# Fitting a helical minibinder to the Neck protein

The surface of the Neck protein that this binder covers is built from strands bearing hydrophobic side chains, bordered by loops that mix polar, charged and nonpolar residues. A 65-residue minibinder lays its second helix across it.

Target sequence: MPKQDFNINTLPAAAGDVYGLAFTNSTRLTFSTEDAQAAYGLAVQQGAKSNTIKVGHASGEVLGITMRQNVLESKTRPGDGTINIPVGQPLAVMMEGSINIVLKTAITSADIGVSATGEFGGVAAGYTKATNIKALSYPANAGDVIPVHIVVALPK

Starting binder sequence: SEEQMEELRELFEAARRLEQRMQEARRQIQQAQDGKEREALDGKLWWLQVYYMIAMRRIMRVMAQ

The two are predicted to dock like this:
């Protein structure tokens, strides 16, 4: 049996971080973004081309959630401290798996919604329910970083 | 379980539909005369192949439970 290494979880959870132990069944693909973004952990939908994405939702199903890169972020600036994801930036997108996101509003159940800008919040607060995403930690408050599980939305 | 068997039925049907759509997309690519049409069909085929792989991986996971 491999030894446990408690040092694996020394960093605080952030939006776009993979939640828990890696599963062999996660699905991640790289897309070019059509939108400039200031955060990771956003819900995205199919863009205008097969290899592009845009933030937000089309209906009740979400294509994926953008994944945070470690210190190898494409845009690192000493002293800036801000996330700046320009149009055209390649982003890893989790289409199936567990990932951390930040809540804009509270949730009271596993049901979770998405805004037109790809942010997460409560369905009771008017966010469009994401039928292929469930919160793994609830109830939770606005500003909380929580894990969600997304399953791939297979075409009909 | 009955729920697992129904999930497998749905996944196999989805995979079958994807396979049929891939075959049709390949035929359309072979007949395409316009470069823009061919490029769009290549993208469509690529996505169908991705979804097919995901469906098959999910089938294998359910069968292994």

At the outset, binder W46 and V50 rest on target L29, while binder W47 meets target F31, Q46, L63 and M95. Binder Y51, I54 and A55 gather around target L154. Farther along, binder R57, R58 and R61 face a polar patch formed by target N25, S26, T27 and E96.

Nothing here was measured: all structures and effects on binding are computed. Each mutant is compared with the baseline, the best design up to that point.

## 1. G43Q

Is binding to the target preserved, improved or reduced following G43Q? It is predicted to be reduced, so the baseline stands.

Binder G43, on the second helix, only grazes target S50. With glutamine there, the binder cannot be placed with confidence. A long side chain may not fit so close to the target's loop.

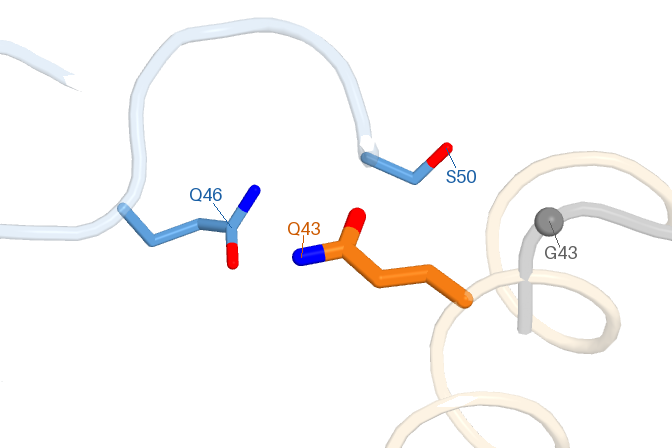
G43Q near target Q46 and S50, with the old side chain in gray, the new one in orange and target residues in blue. Throughout, dashed lines are the polar contacts of just the one model drawn; a bond that most other predictions lack is treated as absent in the text.

## 2. Y51E

If Y51E were made, would binding suffer? Yes, it is expected to suffer, and tyrosine stays.

Binder Y51 lies against target V152, L154 and P155, and the glutamate mutant has no reliable bound arrangement. A plausible reason is the cost of pulling a negative charge out of water and onto nonpolar side chains.

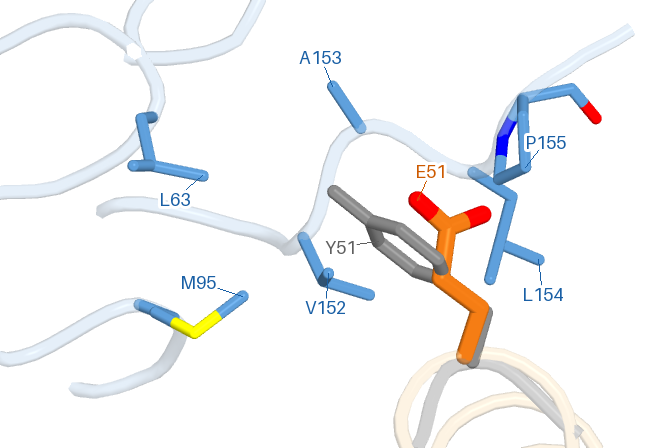
Y51E laid onto the baseline's pose, near target V152, L154 and P155.

## 3. Y51K

What does Y51K do to binding? It leaves predicted binding about unchanged, and is not carried forward.

Lysine gives up the ring's contacts with target L154 and P155 but still touches V152, while forming a salt bridge to target E61 and a hydrogen bond to the backbone of target A153. Binder A14 and R17 now reach target P155, and binder V50 reaches target M95. These gains seem to offset the losses.

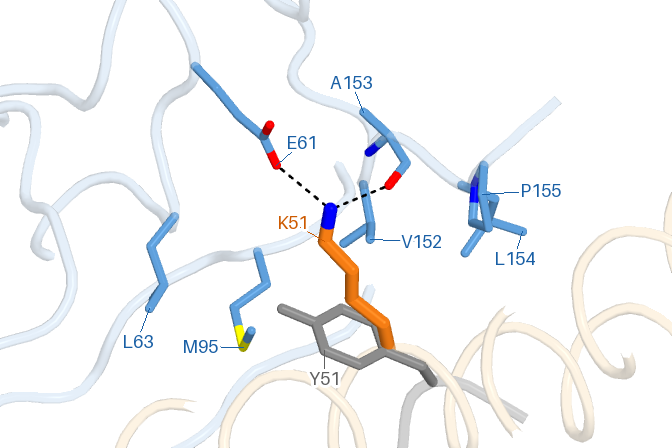
Y51K among target E61, V152, A153, L154 and P155.

## 4. W46F

Is it true, as a colleague thinks, that W46F binds more poorly than the baseline? No, it is predicted to bind far more strongly, and becomes the new baseline.

The tryptophan leaned on target L29, whereas phenylalanine sits against target F31 and N51. Binder M53 takes over target L29, binder I54 meets target M95, and binder Y51 hydrogen-bonds to target Q46. In exchange, binder W47, Y51 and R57 lose touch with target M95, V152 and T27, respectively. The smaller ring apparently lets the whole helix settle more favorably.

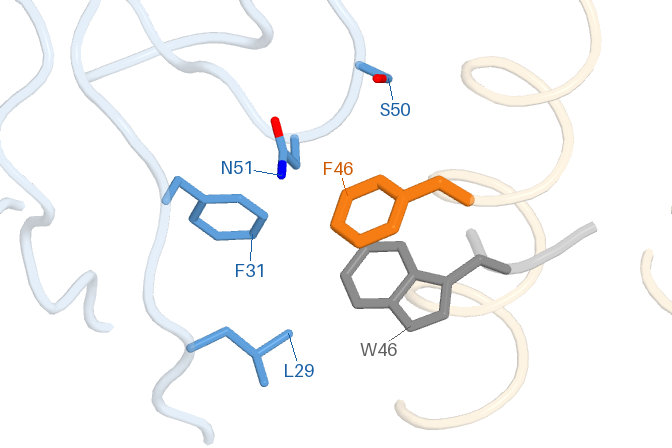
W46F beside target L29, F31, S50 and N51.

## 5. Y51K

With binder F46 in place, does Y51K preserve, improve or reduce binding? It greatly reduces predicted binding, so tyrosine remains.

Lysine again finds target E61, V152 and A153, replacing tyrosine's contacts with target Q46, L154 and P155. This time, however, binder F46 leaves target N51, and binder W47 leaves target F31 and Q46. A once neutral substitution now seems to disturb the neighboring aromatic packing.

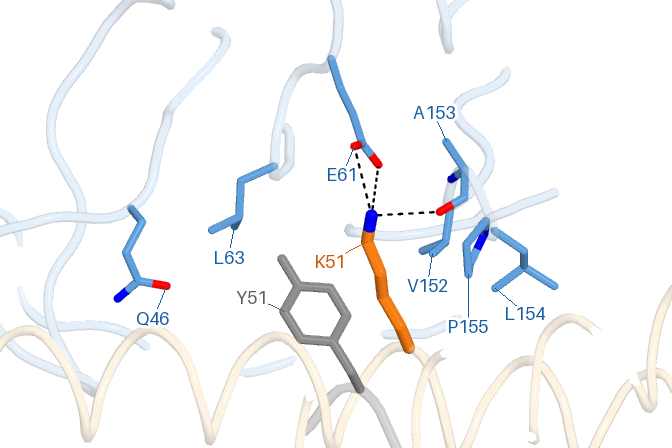
Y51K with target Q46, E61, V152, A153, L154 and P155.

## 6. R57K

Would binding suffer if R57K were made? No, it is predicted to hold steady, and the baseline is kept.

Both side chains donate a hydrogen bond to the backbone of target S26, and lysine also bonds to target T27. Either long, positive residue appears to suit this polar edge.

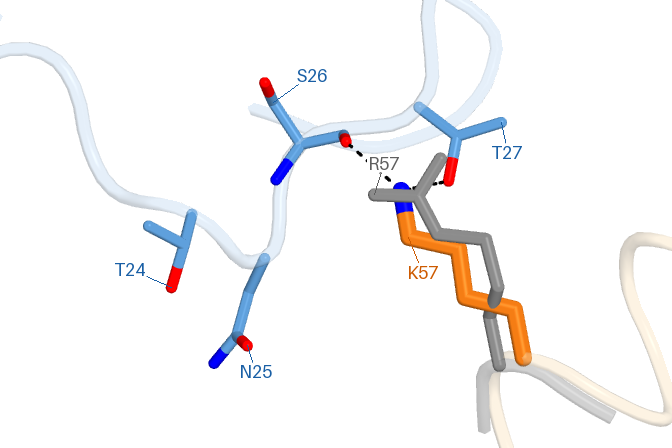
R57K beside target N25, S26 and T27.

## 7. W47F

How does W47F affect binding? It enhances predicted binding, and the baseline becomes W46F+W47F.

Phenylalanine touches the same target residues as tryptophan did: F31, Q46 and L63. The visible gain lies two helical turns away, where binder E39 now lies against target K49 and forms a salt bridge with it. The compact ring may let that end of the helix sit more snugly.

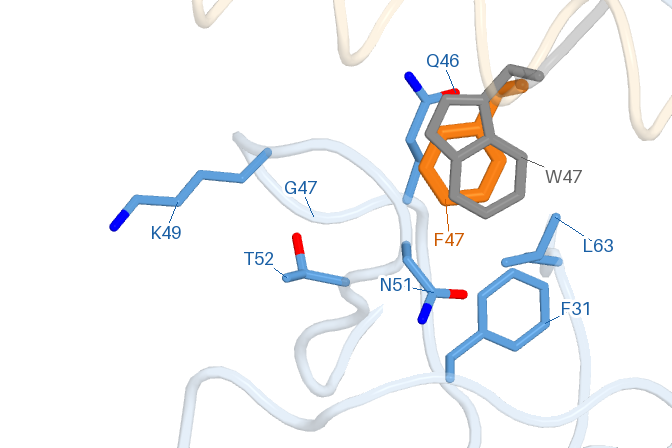
W47F among target F31, Q46, K49 and L63.

## 8. R57K

A colleague suspects that R57K weakens this new baseline. Does it? No, computed binding is comparable, and arginine stays.

As before, lysine keeps the bond to the backbone of target S26 and adds a bond to target T27. Polar groups also bond well to water, which may be why the addition earns so little.

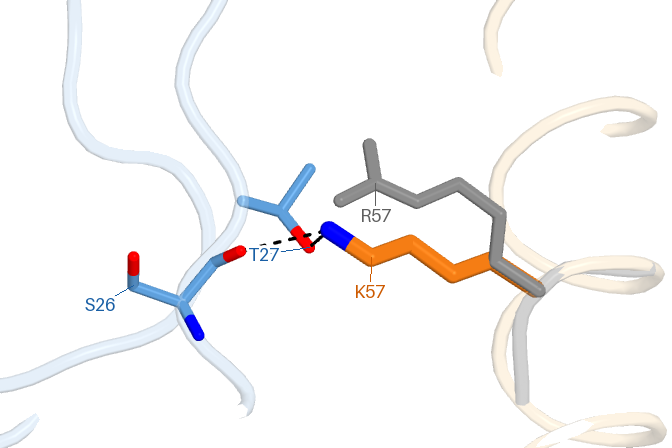
R57K next to target S26 and T27.

## 9. E39H

Is binding preserved, improved or reduced after E39H? It is sharply reduced in the prediction, and the mutant is set aside.

Binder E39 offers target K49 both packing and an opposite charge. Histidine is mostly neutral and differently shaped, and the mutant's placement is uncertain, so the effects of charge and fit cannot be separated.

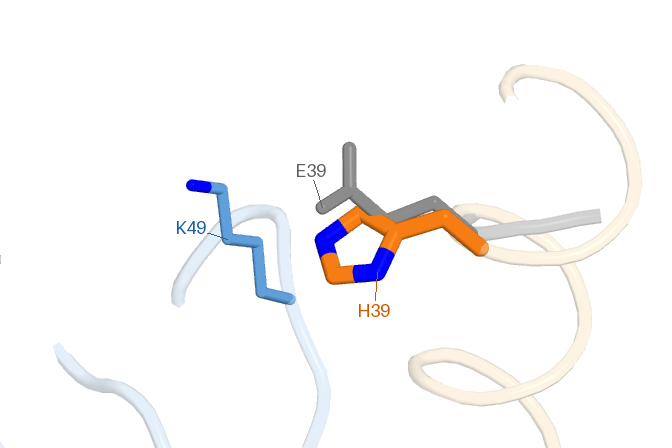
E39H superimposed on the baseline's pose, beside target K49.

## 10. Y51M

If Y51M were introduced, would binding suffer? Yes, predicted binding suffers badly, and the baseline holds.

Methionine keeps tyrosine's contacts with target L154 and P155 and adds V152, while binder R58 gains target L154. Yet binder E39 loses its hold on target K49. The local contacts do not explain so large a drop; perhaps a flexible chain positions the helix less well than a ring.

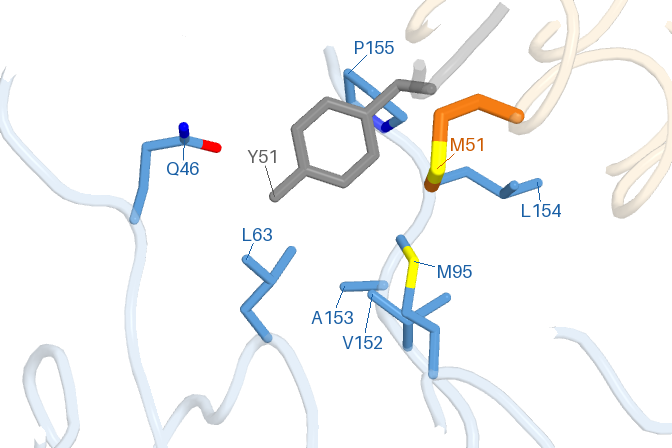
Y51M near target V152, L154 and P155.

## 11. Y51K

What does Y51K do now that both phenylalanines are present? It severely impairs modelled binding and is not kept.

Lysine once more trades target L154 and P155 for E61, V152 and A153, and the binder's first helix gains contacts with target P155 and K156. Meanwhile, binder F46 loses target N51, binder F47 loses target F31, and binder E39 loses its salt bridge. Gains on one side seem to come at the other's expense.

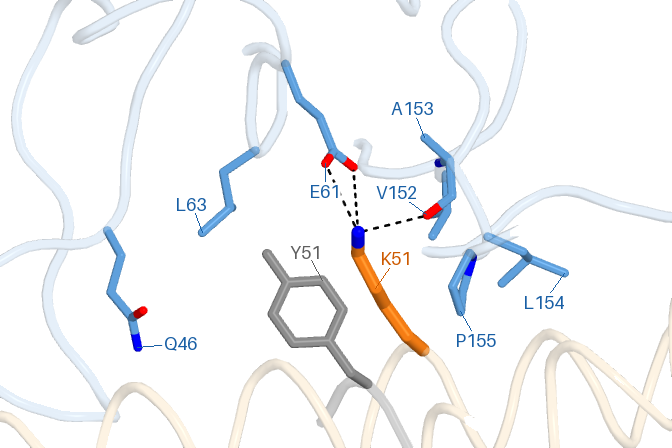
Y51K amid target E61, V152, A153, L154 and P155.

## 12. F46H

Is a colleague justified in thinking that F46H binds more poorly than the baseline? Yes, it is predicted to bind far more poorly, so phenylalanine stays.

Binder F46 nestles among target F31, S50 and N51. Histidine keeps a ring but yields no dependable complex, suggesting that a smaller, polar ring is a poor partner for target F31.

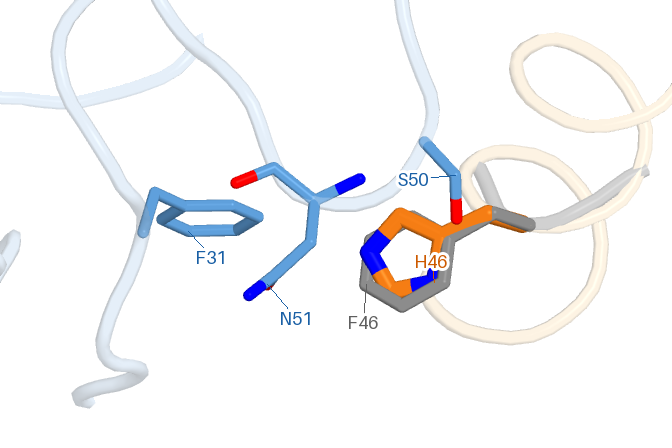
F46H laid onto the baseline's pose, with target F31, S50 and N51.

## 13. Y51I

Does Y51I leave binding preserved, improved or reduced? Predicted binding is much reduced, and the substitution is dropped.

Tyrosine reaches target L154 and P155, but the isoleucine mutant finds no well-defined position. Isoleucine is shorter and branches near the backbone. As with methionine, being hydrophobic does not appear to be enough.

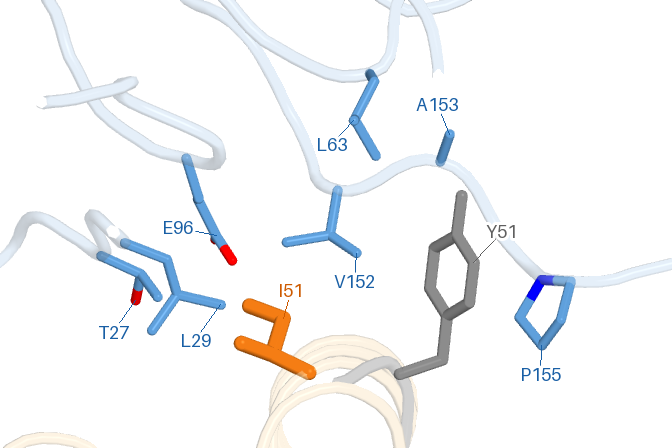
Y51I with target L29, L63, V152, A153 and P155.

## 14. F46A

Would F46A cause binding to suffer? Yes, heavily, according to the prediction, and the baseline is unchanged.

A methyl group can hardly span the space that the ring fills between target F31, S50 and N51. No trustworthy bound structure emerges, consistent with the ring serving as an anchor.

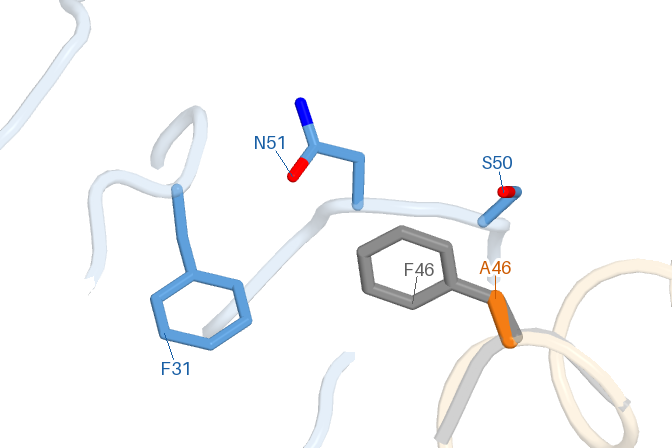
F46A overlaid on the baseline's pose, near target F31, S50 and N51.

## 15. F46Q

What effect does F46Q have on binding? It strongly impairs predicted binding, so phenylalanine is retained.

Glutamine is longer than alanine, but its polar amide is no match for the nonpolar face that meets target F31. Again the binder's position is unresolved. This spot seems to select for both shape and chemistry.

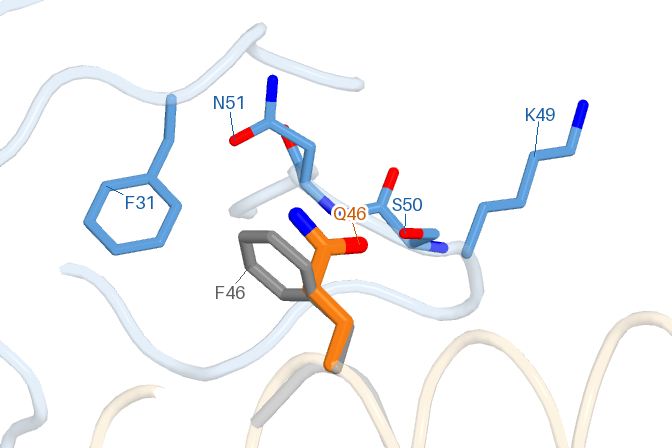
F46Q placed on the baseline's pose, with target F31, K49, S50 and N51.

## 16. R58K

Does R58K bind more poorly than the baseline, as a colleague believes? Yes, the prediction agrees, and arginine is kept.

Lysine preserves the salt bridge to target E96 but loses arginine's hydrogen bond to the backbone of target V152. Although binder Y51 gains target V152, binder I54 parts from target L154 and binder R61 from target E96. Arginine's branched head can engage several partners at once, which probably matters here beyond its charge.

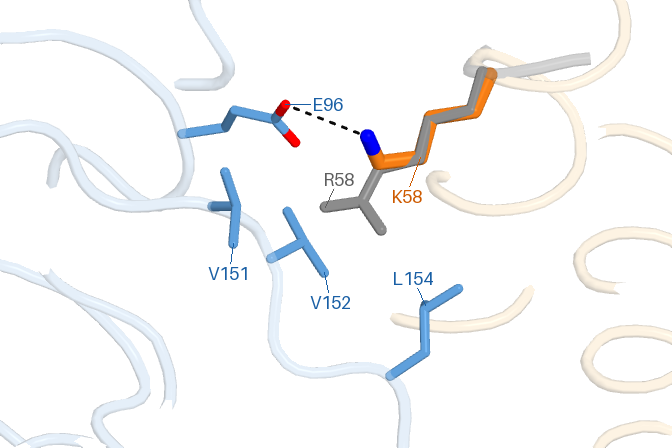
R58K among target E96, V151, V152 and L154.

## 17. A14F

Following A14F, is binding preserved, improved or reduced? It is computed to fall steeply, and alanine remains.

Binder A14, on the first helix, merely brushes target L154. With phenylalanine, no convincing docked arrangement appears. The ring may crowd the target or disturb the binder's own helix packing.

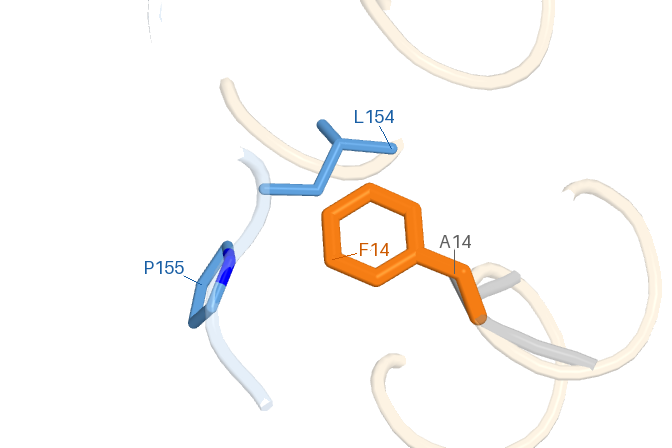
A14F laid onto the baseline's pose, beside target L154 and P155.

## 18. R61Y

If R61Y were made, would binding suffer? Yes, a large loss is predicted, and the baseline stands.

Binder R61 touches target N25 and pairs with negatively charged target E96, whereas tyrosine makes no lasting contact. Binder R57 also loses its bond to target S26, although binder Y51 gains target V152. A neutral ring seems ill suited to this polar patch.

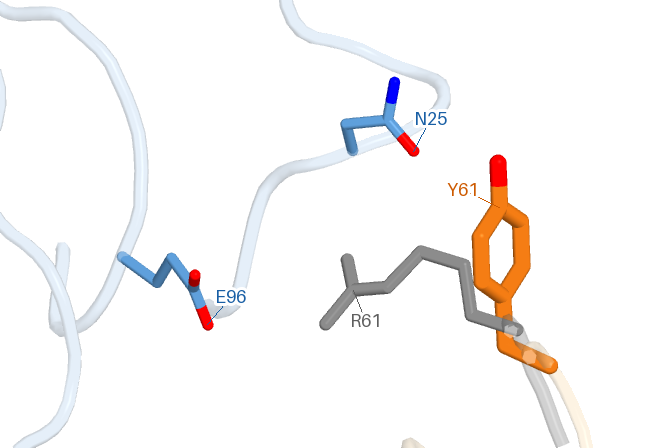
R61Y near target N25 and E96.

## 19. G43A

What does G43A do to binding? It enhances predicted binding and joins the baseline.

Glycine only skims target Q46, K49 and S50. Alanine presses against target K49, and its backbone hydrogen-bonds to target S50. The gain comes even though binder E39 loses its salt bridge and binder F47 loses target L63. A methyl group probably fills a narrow gap, and alanine also favors a helix more than glycine does.

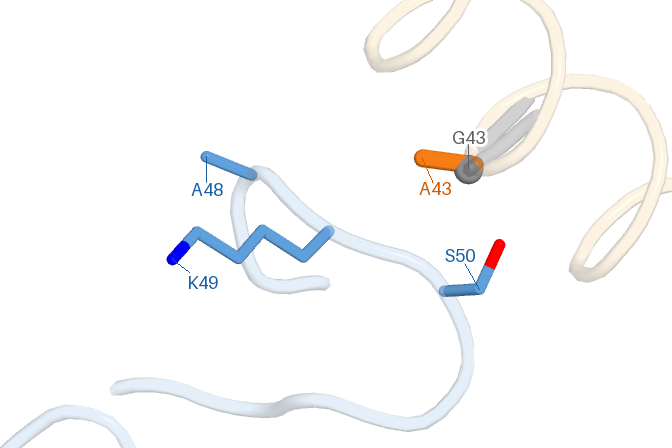
G43A beside target A48, K49 and S50.

## What this target wants from a binder

The best design overall is G43A+W46F+W47F, predicted to bind far better than the start, with a confidently modelled interface.

Final binder sequence: SEEQMEELRELFEAARRLEQRMQEARRQIQQAQDGKEREALDAKLFFLQVYYMIAMRRIMRVMAQ

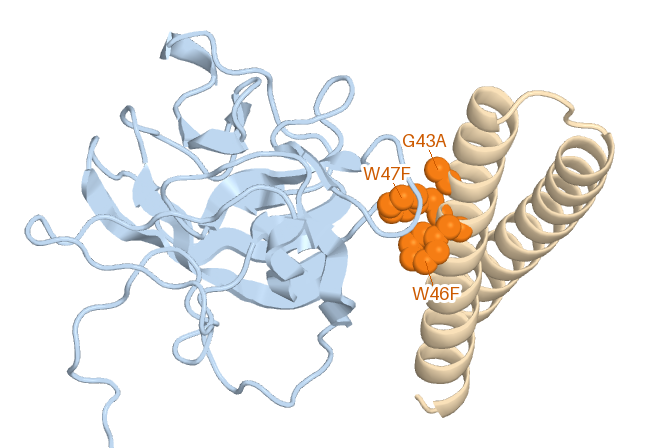
The final complex, with the target in pale blue, the binder in pale orange and the side chains of G43A+W46F+W47F as orange spheres.

The predictions favor phenylalanine over tryptophan at binder positions 46 and 47, both against target F31. Nearby, they favor alanine at binder position 43 and glutamate at 39, beside target K49. Binder V50, M53, I54 and A55, never varied here, supply nonpolar cover for target L29, M95, V152 and L154.

At binder position 51, tyrosine is preferred against target L154 and P155; lysine matches it only in the starting design. At the polar end, the predictions favor arginine at binder positions 58 and 61, facing target E96, while binder position 57 accepts arginine or lysine.

The binder substitutions they disfavor are small or polar residues at 46, acidic or aliphatic ones at 51, bulky ones at 14 and 43, histidine at 39, lysine at 58 and tyrosine at 61. New local contacts seem to help little when they cost the packing around target F31 or the contact with target K49.